Side chains at the interface of a minibinder and VV1_0503

On the response regulatory domain of VV1_0503, an uncharacterized protein from Vibrio vulnificus, two helices and their neighboring loops form a patch of hydrophobic side chains bordered by polar and charged ones. A 94-residue minibinder covers this surface with its first and fifth helices. Every structure here is predicted, and every effect comes from comparing computed interfaces rather than from measurement.

Target sequence: TALVIDDEPFAREELTDLLSETGDIDVIGDAANAIVGLKKINELKPDVVFLDIQMPQVTGIELLGMMDPDTMPYVVFVTAYDQYAIQAFEDNAFDYLLKPVDPERLRKTVKRLS

Starting binder sequence: SRERRKTMTKILLMVIDDVEKGKFSKEELEDALSKYKKLAKEPGLEEAANNEVLKMLKNKDPEYKEEIPKLTPAEIAIVVKFVVYIIMLALANQ

Predicted complex (target, then binder):
């Protein structure tokens, strides 16, 4: 199961559609900010979160740092800026994807989650 | 580290829950917002910020006896930032 966290509605919709097209992952919710994201991670307990880095007020990197390390999902960062890719490979990130998300690159990430 | 991070997660989830259940008046939220914004701007107030969070937890759950580990200045800054954002979202919905 997957949760999509991104402050831009079109980006959330686009990624959700791409994930659905893979057929291997069930998107069970989304969130427009880090607060709703943290709440839904706790409530829905997704297997993976696709997490935008650049969100207002609280970034995706900051949200990752506030997840419970014993129960947190896999985190895949989704970002427009390549420099965040280096930070995303710190201890807790599973993968990163550049916007606009390439469907073939996304399928590789989804297969690795399997 | 790990225990501190779990404590930070617990604090934030409790604050989110309390705000969503409407346990704070508009005036209480506005007062809290002013207080936490001031703490976020003044890096020398990290211990005071931690103590305010501890008071909130202990007042909500008097059976909460677990000692919360002292957070680092960086950890406190992040918690305060999240708390400010939670309060701002709550006020925007009123």
């Amino acid at each position: 199961t997957a949760l999509v966290i991104d402050d831009e509605p079109f980006a959330r919709e686009e990624l959700t559609d791409l994930l659905s097209e893979t057929g291997d992952i069930d998107v069970i919710g989304d969130a427009a900010n880090a607060i709703v994201g943290l709440k839904k991670i706790n409530e829905l307990k997704p297997d993976v979160v696709f997490l935008d880095i650049q969100m207002p007020q609280v970034t995706g990197i900051e949200l990752l740092g506030m997840m419970d390390p014993d129960t947190m999902p896999y985190v895949v960062f989704v970002t427009a800026y390549d420099q965040y890719a280096i930070q995303a490979f710190e201890d807790n990130a599973f993968d990163y994807l550049l916007k606009p998300v390439d469907p073939e690159r996304l399928r590789k990430t989804v297969k690795r989650l399997s | 580290s790990r225990e501190r991070r779990k404590t930070m997660t617990k604090i934030l989830l409790m604050v989110i829950d309390d705000v969503e259940k409407g346990k704070f008046s508009k005036e209480e939220l506005e007062d809290a917002l002013s207080k936490y914004k001031k703490l976020a701007k003044e890096p020398g107030l990290e211990e005071a910020a931690n103590n305010e969070v501890l008071k909130m937890l202990k007042n909500k759950d008097p059976e909460y006896k677990e000692e919360i580990p002292k957070l680092t200045p960086a950890e406190i800054a992040i918690v305060v930032k999240f708390v400010v954002y939670i309060i701002m979202l709550a006020l925007a919905n009123q």

Each design is compared with its parent, the best design so far. Mutations always refer to the binder.

Following p.Leu12Arg, the binder is predicted to bind the target far more weakly. In the parent, Leu12 on helix 1 rests against the target's Leu38 and Met66. With arginine, the binder cannot be placed reliably, probably because a charge is costly to bury between those hydrophobic side chains.

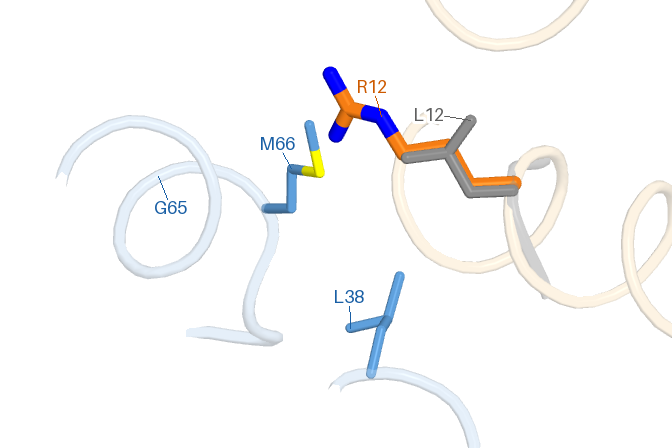
Position 12 in p.Leu12Arg, with the old side chain in gray, the new one in orange, and target Leu38, Gly65 and Met66 in blue. Dashes in these pictures mark polar contacts in a single prediction; the text counts only contacts that most of the models share.

Against this target, the p.Arg5Ser variant is modelled as about as good a binder as the parent. Arg5 on helix 1 hydrogen bonds to the target backbone at Leu64, Gly65 and Met67 and touches Gly65 and Pro69. Serine keeps only the Pro69 contact, and the contacts do not explain why this costs so little. The parent keeps Arg5.

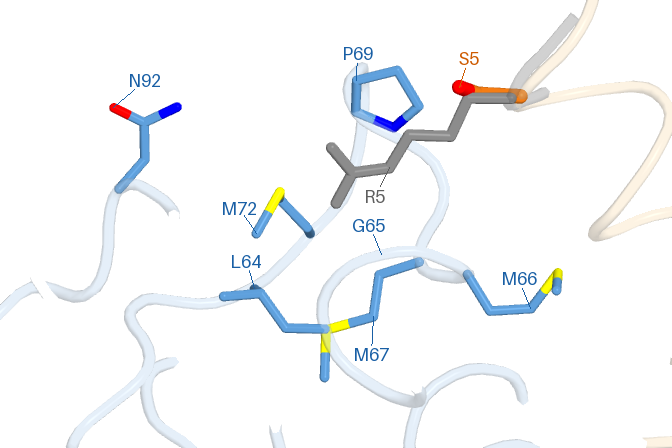
The p.Arg5Ser site beside target Leu64, Gly65, Met67 and Pro69.

The pair p.Thr9Lys/p.Leu89Phe may render the binder less potent, according to the prediction. Lysine on helix 1 still touches target Asp68 but lacks threonine's hydrogen bonds to the backbone of Met66 and Asp68. On helix 5, phenylalanine meets target Ile35, as leucine does. The lost bonds are a plausible cause, though the two mutations cannot be separated here.

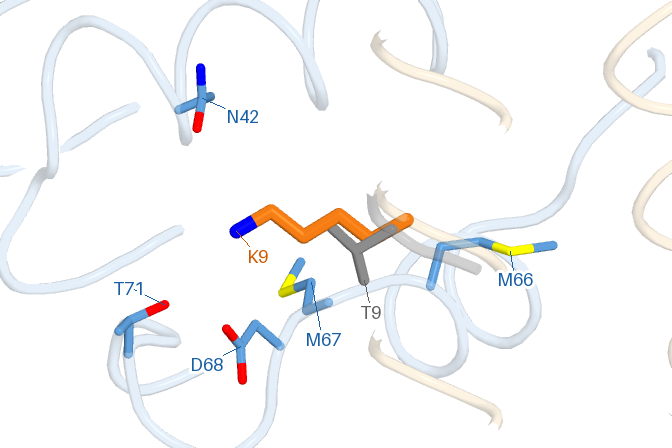
The p.Thr9Lys mutation near target Asn42, Met66 and Asp68.

Swapping in p.Met8Phe is expected to leave a weaker binder. Either side chain reaches from helix 1 to target Met66, but with the ring present, binder Arg5 loses its bond to the target's Leu64 backbone and binder Lys6 leaves target Pro69. The rigid ring may shift how the helix sits.

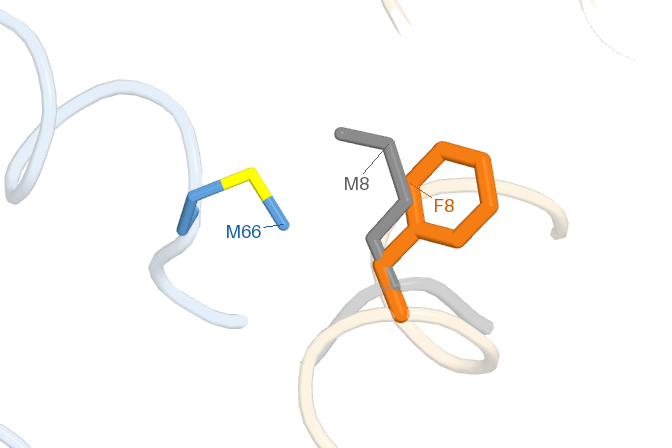
A close view of p.Met8Phe and target Met66.

With p.Arg2Glu/p.Arg5His in place, the modelled binder appears to underperform the parent. At the start of helix 1, Arg2's salt bridge with target Asp70 gives way to a close approach of negative charges, while His5 lacks arginine's backbone bonds. Binder Lys6 also loses its salt bridge to Asp70. Since serine is tolerated at position 5, repulsion is the likelier explanation, although histidine could contribute.

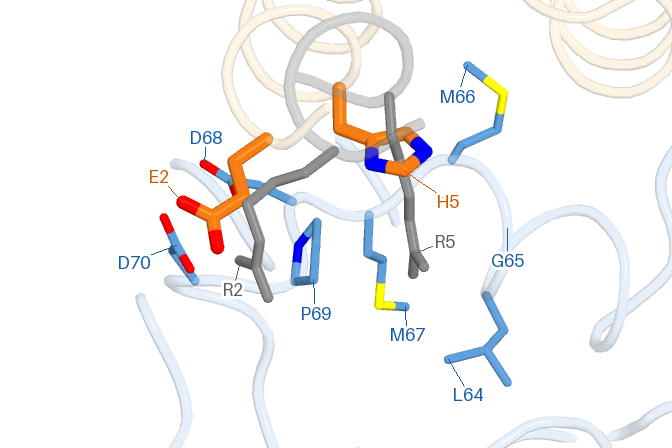
Both sites of p.Arg2Glu/p.Arg5His along the target stretch from Leu64 to Asp70.

Following p.Met8Asp/p.Leu12Lys, predicted binding is far weaker. The parent's Met8 and Leu12 both cover target Met66, and Leu12 also reaches Leu38. The variant has no dependable bound arrangement. As with arginine at position 12, charge seems poorly suited to this greasy patch.

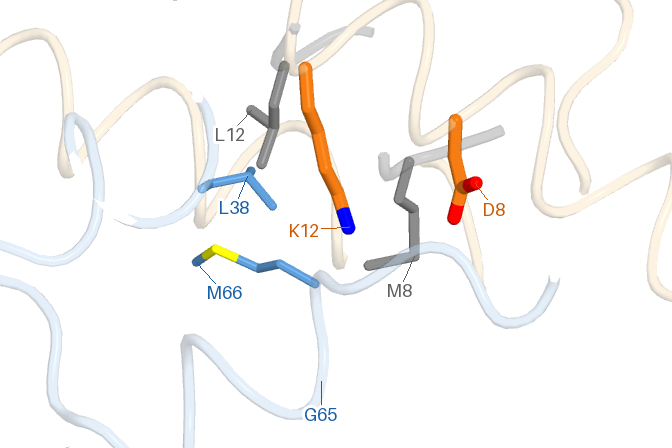
The p.Met8Asp/p.Leu12Lys pair with target Leu38, Gly65 and Met66.

The p.Arg2Ile/p.Ile16Asp variant is computed to be a far worse binder than the parent. Isoleucine cannot replace Arg2's salt bridge to target Asp70, and aspartate puts a charge where Ile16, on helix 1, lies against target Ile35 and Lys39. Either could hurt, and the complex is too uncertain to show new contacts.

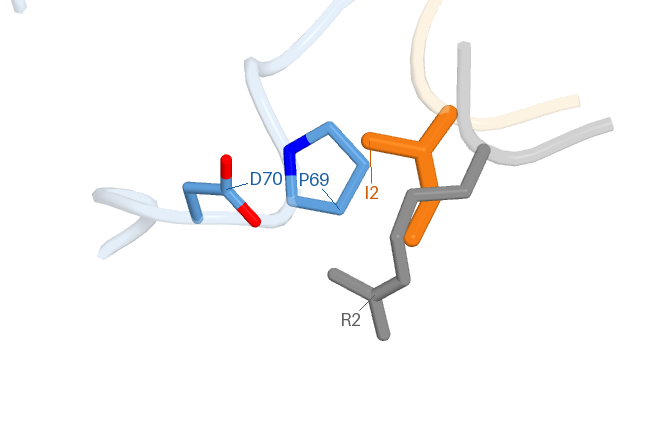
The p.Arg2Ile mutation beside target Pro69 and Asp70.

By prediction, p.Phe82Val may make the binder more potent. Phe82 on helix 5 spans target Ile35, Val58, Glu62, Leu63 and Met66, whereas valine touches only Met66 in this model. Binder Met8 and Ile78 also lose contact with Met66. These losses do not explain a gain, though the smaller residue might relieve crowding. This design becomes the parent.

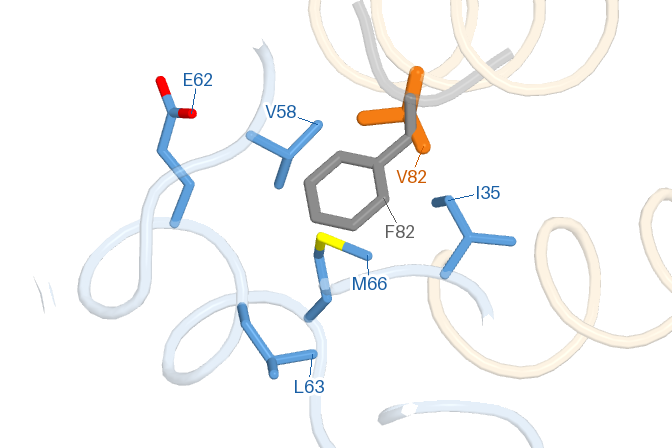
The p.Phe82Val site among target Ile35, Val58, Glu62, Leu63 and Met66.

Swapping in p.Ile86Thr is predicted to weaken binding. Ile86 on helix 5 sits against target Ile35, which the smaller, polar threonine only grazes. Binder Val82 picks up a contact with Ile35, but that apparently cannot replace the lost hydrophobic cover.

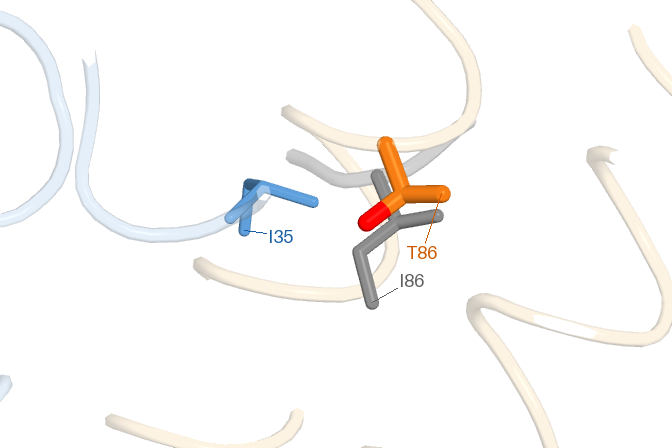
A close view of p.Ile86Thr and target Ile35.

With p.Arg5Lys in place, the binder appears to fall short of the parent in the calculation. Lysine keeps the positive charge and the contact with target Pro69 but loses the backbone hydrogen bonds. Serine loses them too, without a clear penalty in the earlier parent, so those bonds alone do not account for the result.

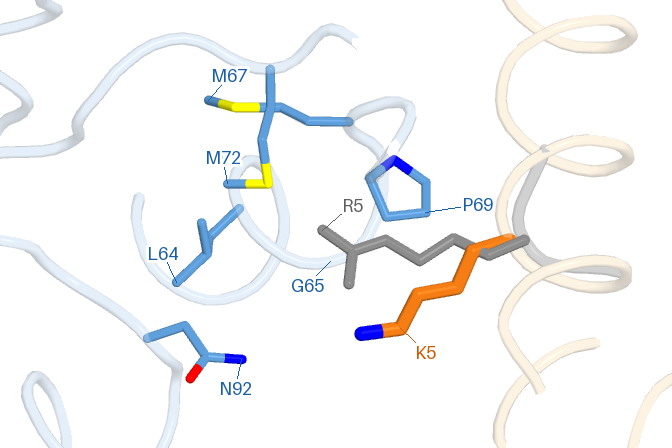
The p.Arg5Lys site near target Leu64, Gly65, Met67 and Pro69.

Following p.Lys6His/p.Thr9Tyr, the binder is expected to hold the target more weakly. Position 6 on helix 1 trades its contact with target Pro69 and salt bridge to Asp70 for a hydrogen bond to Asp68. Tyr9 gives up threonine's backbone bonds but reaches target Leu38 and Met67 and hydrogen bonds to Asn42. The new contacts seem not to repay the losses.

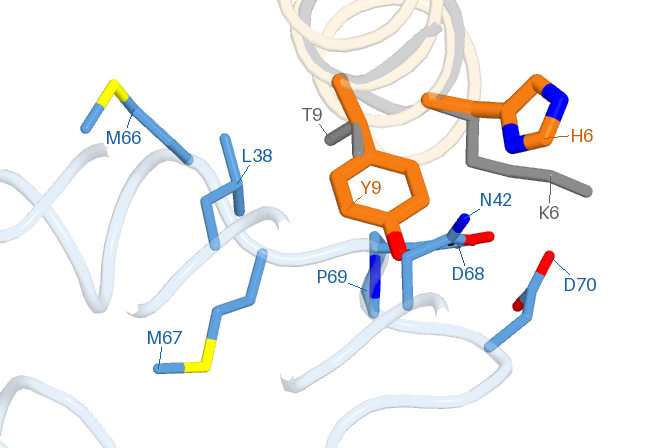
The p.Lys6His/p.Thr9Tyr pair with target Leu38, Asn42, Asp68 and Asp70.

Against the target, p.Leu12Val/p.Ile78Met is a better predicted binder than the parent. Leu12 touches only target Met66 in this parent, while Val12 meets both Leu38 and Met66. On helix 5, Met78 reaches target Glu62, where Ile78 has no consistent partner. Binder Met8 regains target Met66, and binder Tyr85 gains target Asn33. Both helices may settle more closely, though neither mutation can take the credit alone. The two are carried forward alongside Val82.

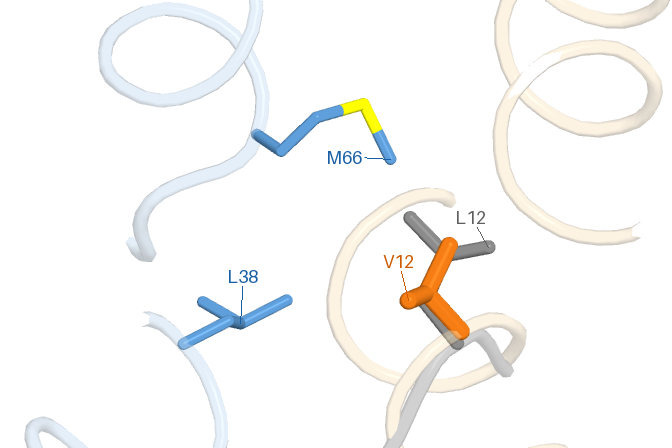
The p.Leu12Val mutation beside target Leu38 and Met66.

The reversal p.Val82Phe may render the binder more potent in the model. Valine here touches target Val58 and Met66, and phenylalanine adds Glu62 and Leu63. The preference at position 82 has therefore flipped: valine is favored with Leu12 and Ile78, and phenylalanine with Val12 and Met78. Perhaps the newer pair lets the ring fit without crowding. This design is the new parent.

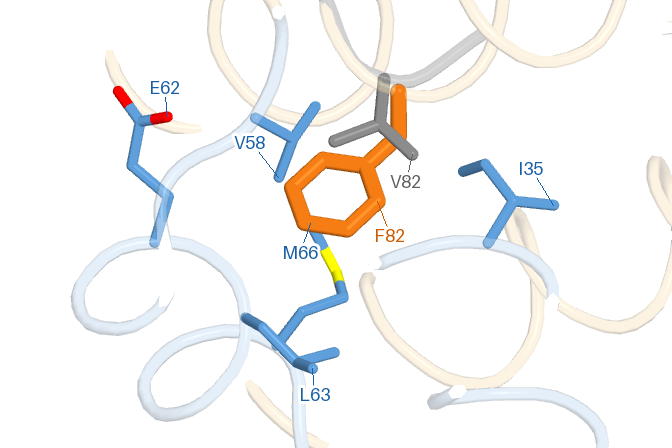
The p.Val82Phe site with target Val58, Glu62, Leu63 and Met66.

Swapping in p.Thr9Tyr is expected to leave an about equally good binder. Tyrosine loses the bond to the target's Met66 backbone but adds contacts with Leu38 and Met67 and a hydrogen bond to Asn42, apparently an even trade. That points toward His6 as the liability in the earlier pair, although the parent differs. Thr9 stays.

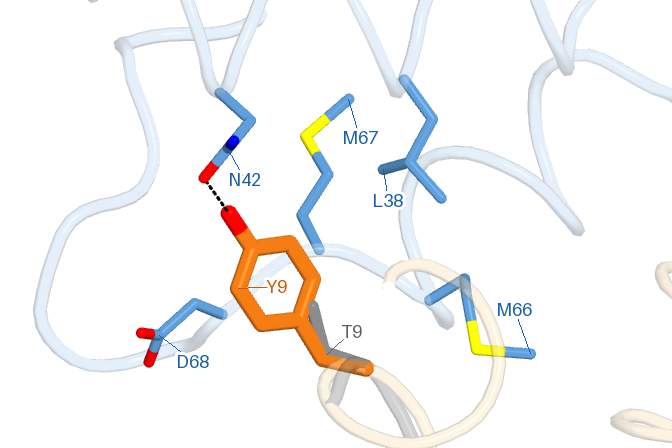
The p.Thr9Tyr site near target Leu38, Asn42, Met67 and Asp68.

With p.Phe82Tyr in place, the binder appears to trail the parent by a wide margin in predicted binding. Tyrosine hydrogen bonds to the target backbone at Glu62 and Leu63, replacing phenylalanine's packing against those residues, and touches Ile35, Val58 and Met66. Burying its hydroxyl in this largely hydrophobic pocket probably costs more than the bonds return.

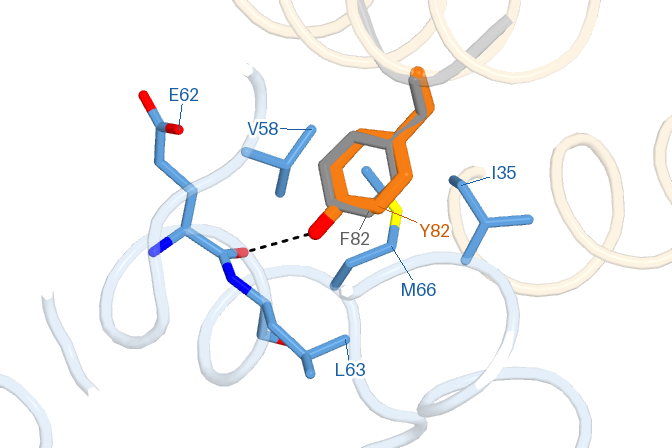
The p.Phe82Tyr site among target Ile35, Val58, Glu62, Leu63 and Met66.

Following p.Ile16Val/p.Glu20Gln, computed binding is far weaker. Both helix 1 positions meet target Lys39 in the parent. The shorter Val16 keeps target Ile35 but no longer reaches Lys39, and neutral Gln20 replaces the salt bridge to Lys39 with a hydrogen bond. A looser hold on that lysine is a reasonable explanation, though each mutation's share is unknown.

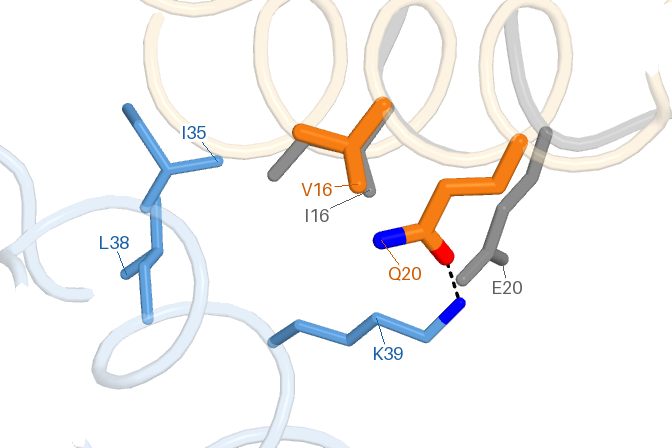
The p.Ile16Val/p.Glu20Gln pair beside target Ile35, Leu38 and Lys39.

The p.Met78Arg variant is predicted to be about as good a binder as the parent. Arginine exchanges methionine's contact with target Glu62 for a hydrogen bond to the Gly65 backbone, suggesting that this position can accommodate a long, charged side chain. The parent keeps Met78.

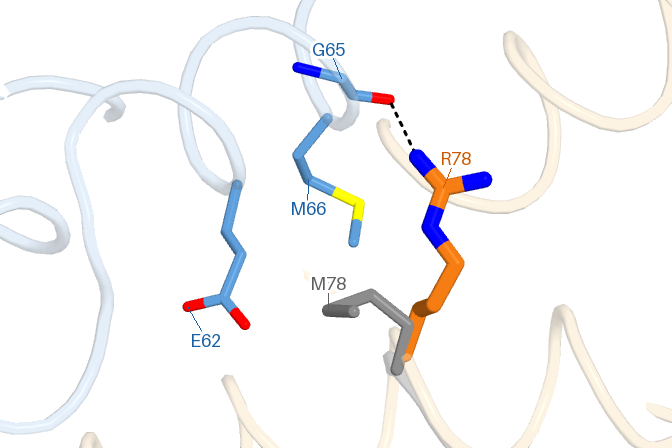
The p.Met78Arg site with target Glu62, Gly65 and Met66.

The best design overall differs from the start by p.Leu12Val/p.Ile78Met, with position 82 back at phenylalanine. It is predicted to bind far better than the starting binder, and its interface is modelled with confidence.

Final binder sequence: SRERRKTMTKIVLMVIDDVEKGKFSKEELEDALSKYKKLAKEPGLEEAANNEVLKMLKNKDPEYKEEIPKLTPAEIAMVVKFVVYIIMLALANQ

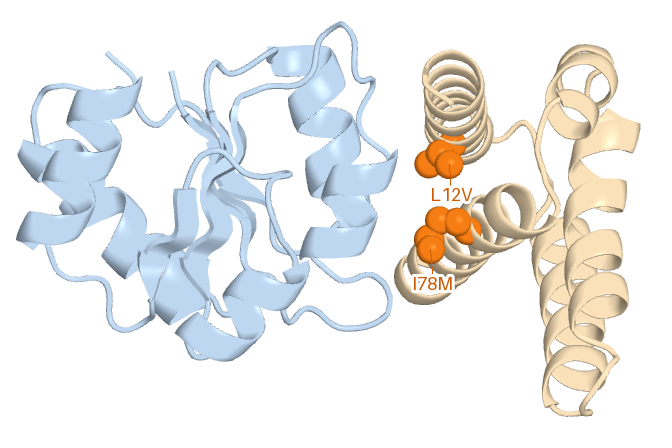
The final complex, with the target in pale blue, the binder in pale orange, and the side chains changed by p.Leu12Val/p.Ile78Met as orange spheres.

For this target, the predictions favor a hydrophobic center over its Ile35, Leu38, Val58 and Met66, supplied by binder Met8, Val12, Ile16, Phe82 and Ile86. Sizes need to be matched as a set, since Phe82 is preferred to valine only in the setting of Val12 and Met78. Around that center, the favored designs pair opposite charges: binder Arg2 and Lys6 with target Asp70, and binder Glu20 with target Lys39, although the evidence for these comes from paired mutations. There is some freedom for serine at position 5, tyrosine at 9 and arginine at 78.

The predictions disfavor charge in the hydrophobic center, most clearly at position 12, as well as tyrosine at 82, threonine at 86, phenylalanine at 8 and lysine at 5. They also argue against shortening position 16 while neutralizing position 20.